Researcher: This site on an ACT domain-containing protein from Dyadobacter mixes exposed aliphatic side chains with glutamate and arginines, so an antibody must cover greasy helical surfaces while satisfying nearby charges.

The target is: MKNIFLLRIIYRNAVSLHKITTIVESVKGAKIKHLNFDHSGKSFVGIIAFEVTQMIDFEQIVVLIRRNGDISQVERVPSTALSC

The starting Fv, numbered sequentially along each chain, is: VH: QVQLPESGPRLVKPSETLSLTCSVSGESITSSYSPWTWIRQHPGKGLEWIGNIFSSGSSGYSPSLKTRLTISIDTSKNQFYLRLNSATAADTAVYYCARFTRLRGRYFGFVDAMAVWGQGTTVTVSS VL: DIVMTQSPLSLPVTPGEPASISCRSSQSLTVGSGYGFVDWYLQKPGQSPQLLIYLASNRASGVPDRFSGSGSGTYFTLKISRVEAEDVGVYYCMQDLQLPVTFGQGTKVEIK

Co-folded model of the target and the binder:
């Protein structure tokens, strides 16, 4: 079975998005599949889809993203979010 | 305040299973994405990460212990557990549970860090 | 596994003088141009470890400003500008960029 996950993130600025993608790529076996961003009011909103080898790798990516001071919110979203 | 008391037998015989409980008080164990962590410290030695578990049941283990190690969680009891099979004298240590806590970020939101530790429980493996 | 190597392992100090502890990692702990994923802990005699510095340079709540952290890449430093008697104990650096989480060997700081 594929281990592809989507995260919605609310972040401070465009530089923060680069930090997030670099975090995902720092985890062994993690691969970014899709990246989209938009404005939602006064904040930047991004959806990042990535593939991992094991579920624990997904959990570790979330831990590392939550340690980024430029991120206000991280949530897992269903894959249907990409089809919108 | 969140507290993480460890409990379990202080003396374990060689070849038996070392079993410990971390009881979480002051918050629900399901209240965050944070990992619930076991760390140990051998006598006169430094800190060693054993593994962690998330409220989802997903867990990560130290490679050196992986074949003997199980970490589990019971959300209805607000507890998580350490089980280390085939104990030897080399497993004699102080065992800590710990968790990540959200700290205020400098400019924006919060930053997670492993800031809450139990008081530790000493386990001796000997006949 | 990422190996964390501390220096020195023993650090006798005189109260009022500065102290410096280094931590070197076998791989870079800086992600992009962002944070170093290194935390520092103090374990006072008979106590559990307590967080001092997170993400290389940020002081945890309640930690005196005489403690500071710096560094990037594979080399990180904890400094105490003026050591006080209450600062004795063992200091550990830690990385959680990659599992398994790993700690340095510890630096024992004691009053000489």
């Amino acid at each position: 079975m594929k281990n592809i996950f989507l995260l919605r993130i609310i972040y401070r600025n465009a530089v923060s998005l680069h930090k997030i993608t670099t975090i995902v790529e720092s985890v062994k076996g993690a691969k970014i599949k899709h990246l989209n961003f938009d404005h939602s009011g006064k904040s930047f909103v991004g959806i990042i889809a990535f593939e991992v080898t094991q579920m624990i790798d997904f959990e570790q990516i979330v831990v590392l993203i939550r340690r980024n001071g430029d991120i206000s919110q991280v949530e897992r979203v269903p894959s249907t979010a990409l089809s919108c | 305040q969140v507290q993480l008391p460890e409990s379990g037998p202080r003396l374990v015989k060689p070849s038996e299973t070392l079993s410990l409980t971390c009881s979480v008080s002051g918050e629900s164990i399901t209240s965050s994405y944070s990992p619930w962590t076991w760390i140990r410290q051998h006598p006169g030695k430094g800190l060693e990460w054993i593994g962690n578990i998330f409220s989802s049941g997903s867990s990560g283990y130290s490679p050196s212990l992986k074949t003997r190690l199980t970490i589990s969680i019971d959300t209805s009891k607000n507890q998580f557990y350490l089980r280390l099979n085939s104990a030897t004298a080399a497993d004699t240590a102080v065992y800590y549970c710990a968790r990540f806590t959200r700290l205020r970020g400098r400019y924006f939101g919060f930053v997670d860090a492993m800031a809450v530790w139990g008081q530790g429980t000493t386990v001796t493996v000997s006949s | 596994d990422i190996v964390m190597t501390q220096s020195p392992l023993s650090l006798p100090v005189t109260p009022g003088e500065p102290a410096s502890i280094s931590c070197r990692s076998s791989q870079s702990l800086t992600v992009g141009s962002g944070y170093g994923f290194v935390d520092w802990y103090l374990q006072k005699p008979g106590q559990s470890p307590q967080l001092l510095i997170y993400l290389a340079s940020n002081r945890a709540s309640g930690v005196p400003d005489r403690f500071s952290g710096s560094g990037s890449g594979t080399y990180f430093t904890l400094k105490i500008s003026r050591v006080e008697a209450e600062d004795v104990g063992v200091y550990y650096c830690m990385q959680d960029l990659q599992l398994p989480v790993t700690f340095g060997q510890g630096t024992k700081v004691e009053i000489k």

Modeller: Every structure and binding outcome here is predicted, with none measured. Initially, the heavy chain covers target Ile56, Glu59 and Val63. Heavy-chain Asp112 pairs with target Arg66, and light-chain Asp39 and Asp96 with target Arg67.

Researcher: What comes of heavy-chain threonine in place of Ser58, alanine in place of Gly60 and proline in place of Tyr107, with light-chain leucine in place of Val31?

Modeller: Predicted affinity increases, and this becomes the working design. In CDR-H2, Thr58 and Ala60 each add a methyl group and pack against target Ile56. Leu31 keeps target Ile23 and trades Thr22 for Ser26, while Pro107 has no stable contact. Better hydrophobic coverage may explain the gain, though no substitution is isolated.

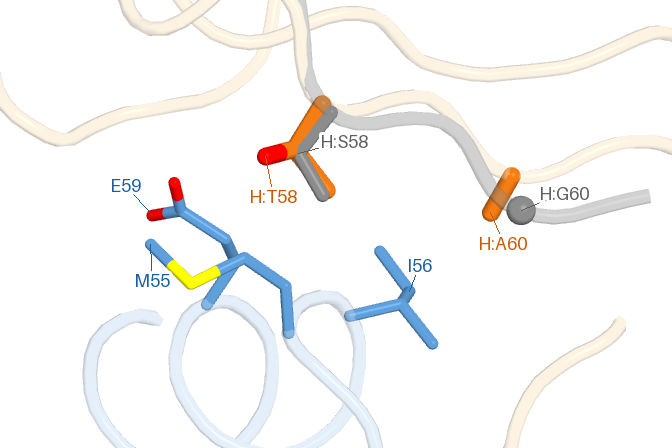
Heavy-chain Thr58 and Ala60 (new, orange) replace serine and glycine (old, gray) beside target Met55, Ile56 and Glu59 (blue). The close-ups each come from a single predicted structure, whose polar contacts are dashed; the text goes by what most predictions agree on, which may be fewer bonds.

Researcher: And heavy-chain threonine in place of Ser59 and proline in place of Phe110, with light-chain threonine in place of Ser33?

Modeller: A large predicted loss. Phe110's backbone hydrogen bond to target Ile71 disappears and the antibody shifts, perhaps because proline constrains CDR-H3. Thr59 still only grazes target Ile56, while Thr33 gains target Lys19.

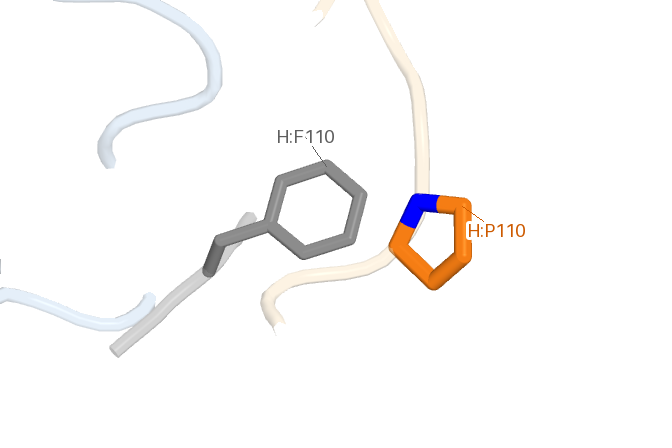
Heavy-chain Pro110 replaces phenylalanine, with the earlier binder overlaid on the mutant's pose.

Researcher: What about heavy-chain tryptophan in place of Ser56, valine in place of Pro107 and glutamine in place of Phe110, with light-chain tryptophan in place of Tyr35?

Modeller: This mutant ranks far lower, with no reliable placement. Ser56 normally hydrogen-bonds to target Glu59, and Tyr35 rests on target Asn68. Bulky indoles might fit poorly there.

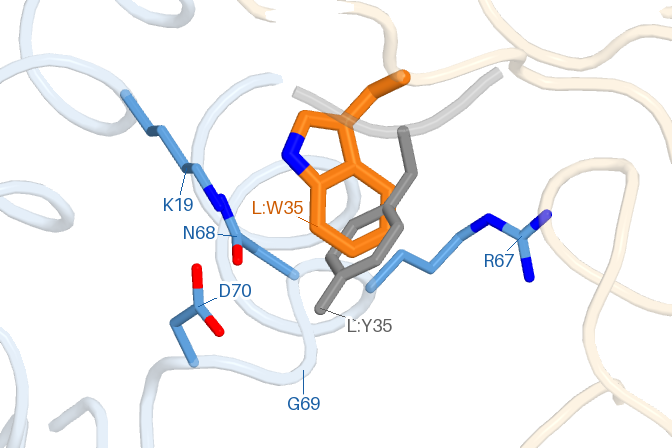
Light-chain Trp35 replaces tyrosine, overlaid on the earlier pose near target Lys19 and Asn68.

Researcher: And heavy-chain threonine in place of Tyr33, aspartate in place of Pro107 and glycine in place of Phe108?

Modeller: They are predicted to be tolerated, without gain, so the working design stays. Thr33 gives up packing on target Val62 and Glu75, Gly108 scarcely reaches target Arg12, and Asp107 approaches the like-charged target Asp70. These contacts don't explain the unchanged ranking.

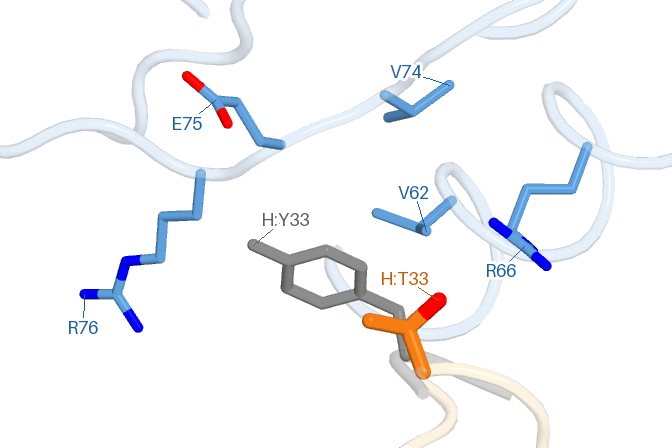
Heavy-chain Thr33 replaces tyrosine near target Val62, Glu75 and Arg76.

Researcher: How about heavy-chain tyrosine in place of Ser59, with light-chain glutamate in place of Tyr35 and tryptophan in place of Asp96?

Modeller: Predicted affinity rises, and all three carry forward. Trp96 surrenders a salt bridge to target Arg67 but keeps its backbone hydrogen bond to target Gln60. Glu35 leaves target Asn68, and Tyr59 only brushes target Ile56. Meanwhile, heavy-chain Tyr33 leaves target Glu75 and Arg76 to hydrogen-bond with Glu59 and cover Val63, so the benefit may be indirect.

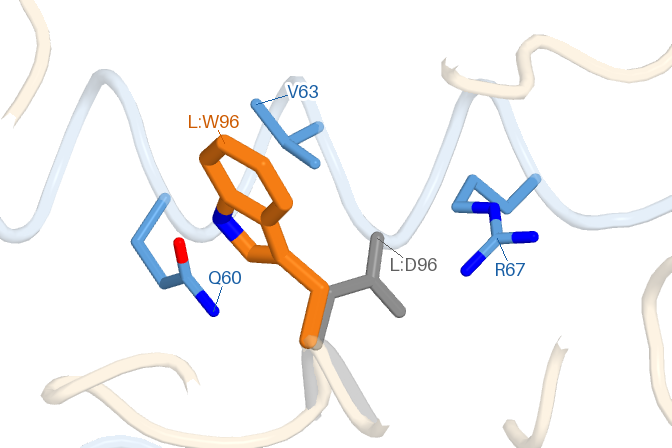
Light-chain Trp96 replaces aspartate near target Gln60, Val63 and Arg67.

Researcher: What of heavy-chain glutamate in place of Pro35, lysine in place of Arg102 and tyrosine in place of Arg106?

Modeller: Predicted affinity falls sharply, leaving no dependable structure. Pro35 sits against target Val63, where burying a carboxylate could be costly. The CDR-H3 substitutions, near target Arg66 and Gly69, may also contribute.

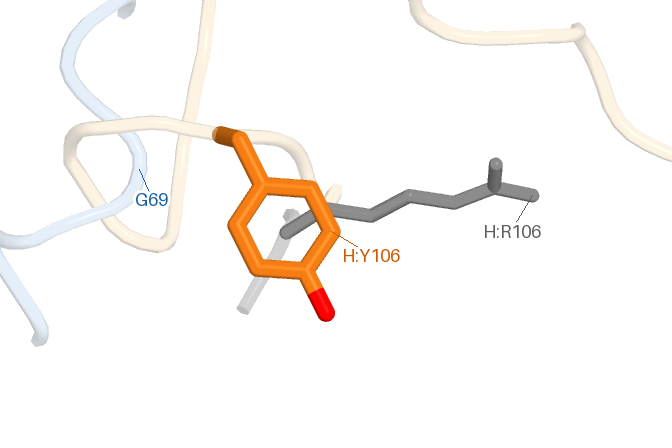
Heavy-chain Tyr106 replaces arginine, overlaid on the earlier pose near target Gly69.

Researcher: And heavy-chain proline in place of Gly105, with light-chain isoleucine in place of Gly34 and aspartate in place of Trp96?

Modeller: The mutant ranks about level and isn't adopted. Asp96 restores the salt bridge to target Arg67, Ile34 meets target Lys19 and Ile23, and Pro105 makes no lasting contact. Heavy-chain Tyr33 loses its hydrogen bonds to target Glu59, possibly offsetting those additions.

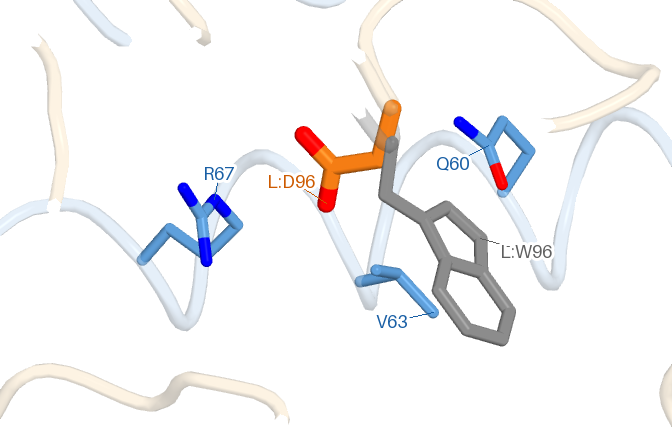
Light-chain Asp96 replaces tryptophan near target Gln60, Val63 and Arg67.

Researcher: What about heavy-chain glycine in place of Ala60, lysine in place of Arg102 and glycine in place of Ala113?

Modeller: That is predicted to be severely damaging, and the binding geometry is uncertain. The glycines remove methyl groups near target Ile56 and Arg67 and may loosen the loops. Lys102 again accompanies a large loss, though never alone.

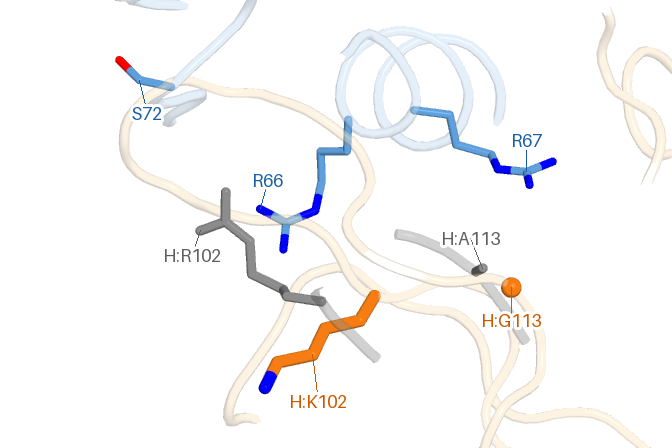
Heavy-chain Lys102 and Gly113 replace arginine and alanine, overlaid on the earlier pose near target Arg66 and Arg67.

Researcher: And heavy-chain threonine in place of Ser56 and leucine in place of Phe108, with light-chain asparagine in place of Leu31?

Modeller: Predicted affinity decreases. Thr56 preserves the hydrogen bond to target Glu59, and Leu108 reaches target Arg12. Asn31, however, largely loses leucine's packing on target Ile23 and Ser26, suggesting that a polar amide suits this patch less well.

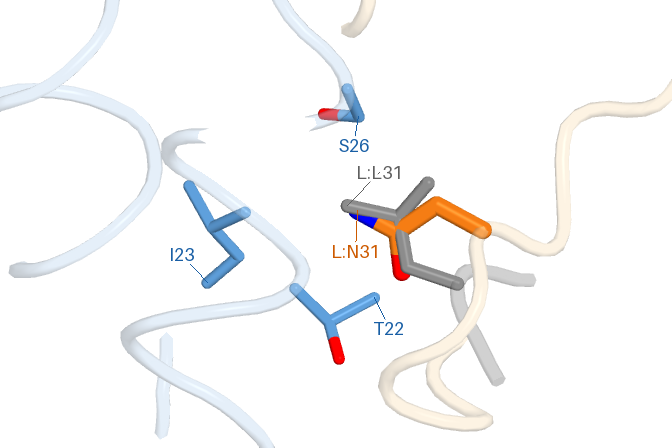
Light-chain Asn31 replaces leucine near target Thr22, Ile23 and Ser26.

Researcher: How about heavy-chain isoleucine in place of Tyr33 and proline in place of Phe110, with light-chain aspartate in place of Trp96?

Modeller: It ranks far lower. Asp96 regains target Arg67, but Ile33 has no hydroxyl for target Glu59 and also loses Val62 and Val63. Phe110 only skims the target in this working design, so any cost of proline may lie in loop shape.

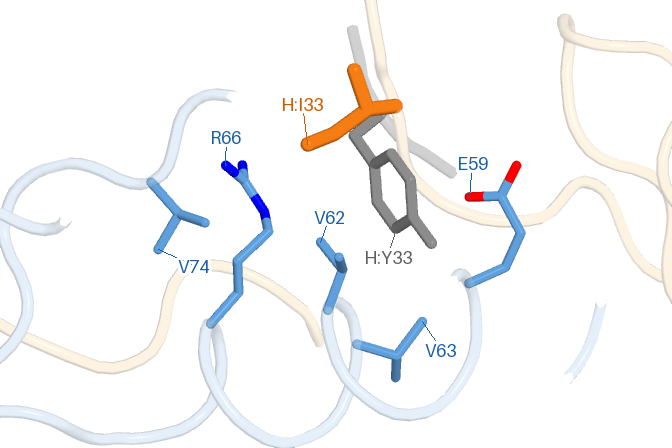
Heavy-chain Ile33 replaces tyrosine near target Glu59, Val62, Val63 and Arg66.

Researcher: And heavy-chain threonine in place of Tyr33, serine in place of Thr58, threonine in place of Tyr59 and tyrosine in place of Phe100?

Modeller: The predicted loss is large. Thr33 retains only a glancing contact with target Arg66, Ser58 loses packing on target Met55, Ile56 and Glu59, and Tyr100 loosens from target Val63. Position 59 remains peripheral. Thinner coverage along the helix is a plausible cause.

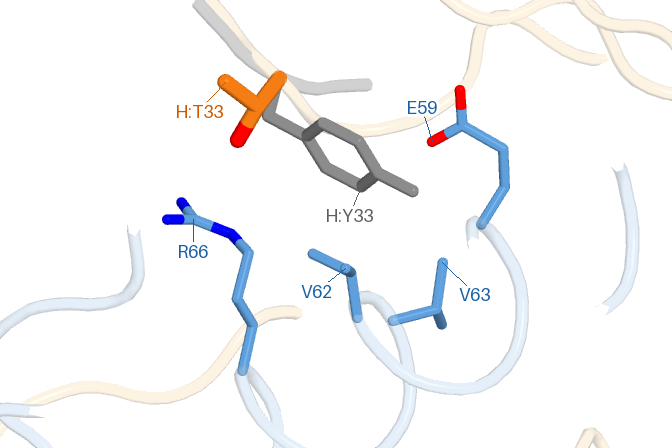
Heavy-chain Thr33 replaces tyrosine near target Glu59, Val62, Val63 and Arg66.

Researcher: What of heavy-chain asparagine in place of Ser56 and serine in place of Thr58, with light-chain threonine in place of Trp96?

Modeller: Predicted affinity falls steeply, and no trustworthy arrangement emerges. The replaced residues contact target Met55, Ile56, Glu59 and Gln60, so the substitutions may jointly unsettle the grip on that end of the helix.

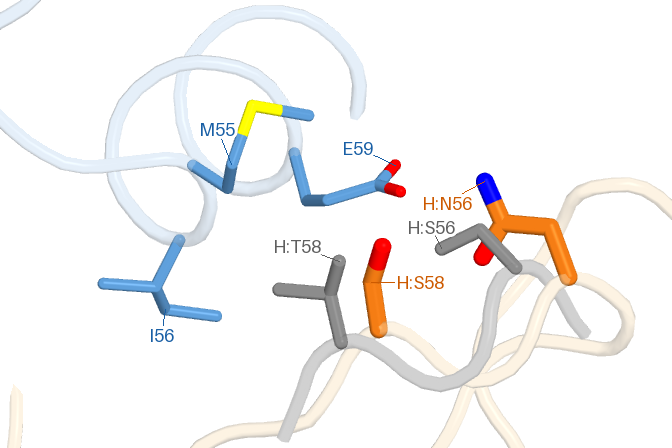
Heavy-chain Asn56 and Ser58 replace serine and threonine, overlaid on the earlier pose near target Met55, Ile56 and Glu59.

Researcher: And heavy-chain isoleucine in place of Tyr33 and arginine in place of Phe108, with light-chain aspartate in place of Trp96?

Modeller: This mutant ranks lower. Ile33 keeps target Val62 and Arg66 but loses the hydrogen bonds to Glu59, while Arg108 brings positive charge near target Arg12. Together these may outweigh Asp96's recovered salt bridge.

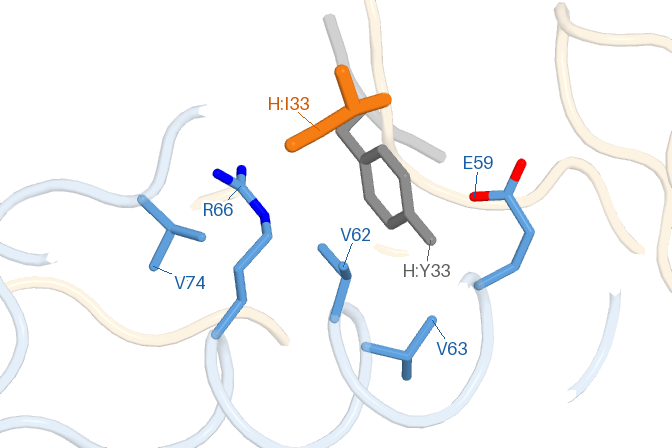
Heavy-chain Ile33 replaces tyrosine beside target Glu59, Val62 and Arg66.

Researcher: What about heavy-chain asparagine in place of Thr58 and arginine in place of Phe110, with light-chain methionine in place of Leu97?

Modeller: Predicted affinity is essentially unchanged, and the working design stands. Asn58 exchanges packing on target Ile56 for a hydrogen bond to Glu59, perhaps a fair trade. Arg110 stays marginal, and Met97 loses target Leu64 while its backbone still holds Gln60.

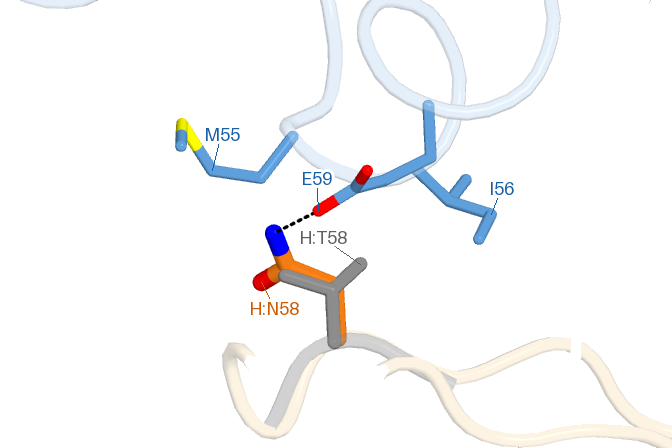
Heavy-chain Asn58 replaces threonine near target Met55, Ile56 and Glu59.

Researcher: And heavy-chain tryptophan in place of Phe100 and glutamine in place of Arg106, with light-chain phenylalanine in place of Leu97?

Modeller: They are predicted to be very damaging. Trp100 contacts target Arg67 instead of Val63, Phe97 loses target Leu64, and Gln106 has no regular partner. The antibody moves, and heavy-chain Tyr33 loses its bonds to target Glu59. The larger rings may crowd the interface.

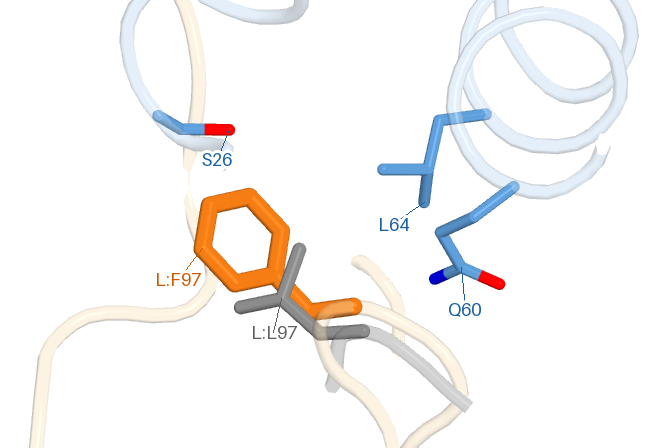
Light-chain Phe97 replaces leucine near target Ser26, Gln60 and Leu64.

Researcher: How about heavy-chain isoleucine in place of Pro107, with light-chain leucine in place of Phe37, glutamate in place of Asp39 and aspartate in place of Trp96?

Modeller: Predicted affinity decreases greatly, with no credible placement. In the working design, Phe37 covers target Leu64 and Asp39 pairs with target Arg67. Losing the ring and lengthening the acid could disturb both, though individual effects are unresolved.

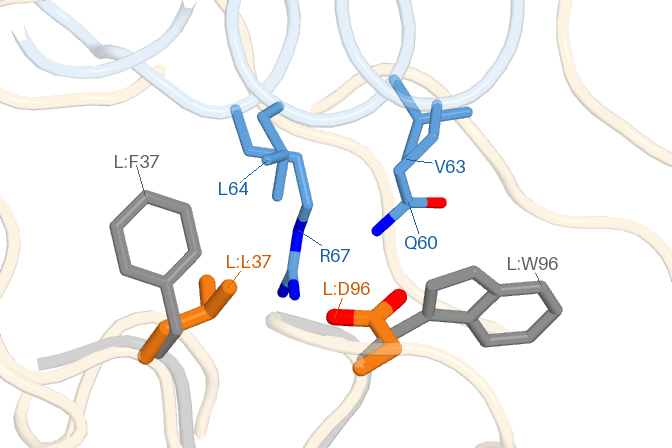
Light-chain Asp96 and Leu37 replace tryptophan and phenylalanine, overlaid on the earlier pose near target Gln60, Leu64 and Arg67.

Researcher: Which design ranks highest overall?

Modeller: The fifth mutant, far above the start, with a moderately confident predicted interface. It carries heavy-chain Thr58, Tyr59, Ala60 and Pro107, and light-chain Leu31, Glu35 and Trp96.

Its sequence is: VH: QVQLPESGPRLVKPSETLSLTCSVSGESITSSYSPWTWIRQHPGKGLEWIGNIFSSGTYAYSPSLKTRLTISIDTSKNQFYLRLNSATAADTAVYYCARFTRLRGRPFGFVDAMAVWGQGTTVTVSS VL: DIVMTQSPLSLPVTPGEPASISCRSSQSLTLGSGEGFVDWYLQKPGQSPQLLIYLASNRASGVPDRFSGSGSGTYFTLKISRVEAEDVGVYYCMQWLQLPVTFGQGTKVEIK

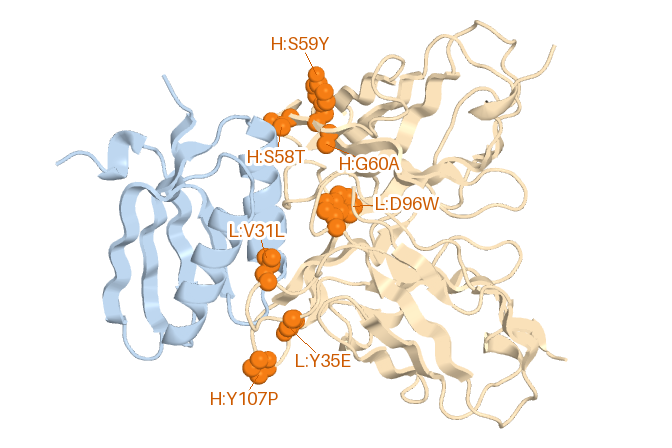
The final complex shows the target in pale blue, the binder in pale orange and substituted side chains as orange spheres.

Researcher: What does this target want from a binder?

Modeller: The predictions favor close nonpolar packing bordered by polar partners, although every substitution comes in a group. On the heavy chain, that means Phe54 and compact Thr58 and Ala60 around target Ile56, Pro35 and Phe100 against target Val63, and hydroxyls from Ser56 and Tyr33 toward target Glu59. On the light chain, it means hydrophobic Leu31 against target Ile23, and Phe37 and Leu97 over target Leu64. Heavy-chain Asp112 and light-chain Asp39 balance target Arg66 and Arg67, while a second acid for Arg67 appears optional.

The predictions disfavor combinations that strip this packing, enlarge the residues at heavy-chain 100 and light-chain 97, or introduce heavy-chain Glu35, Lys102 or Pro110.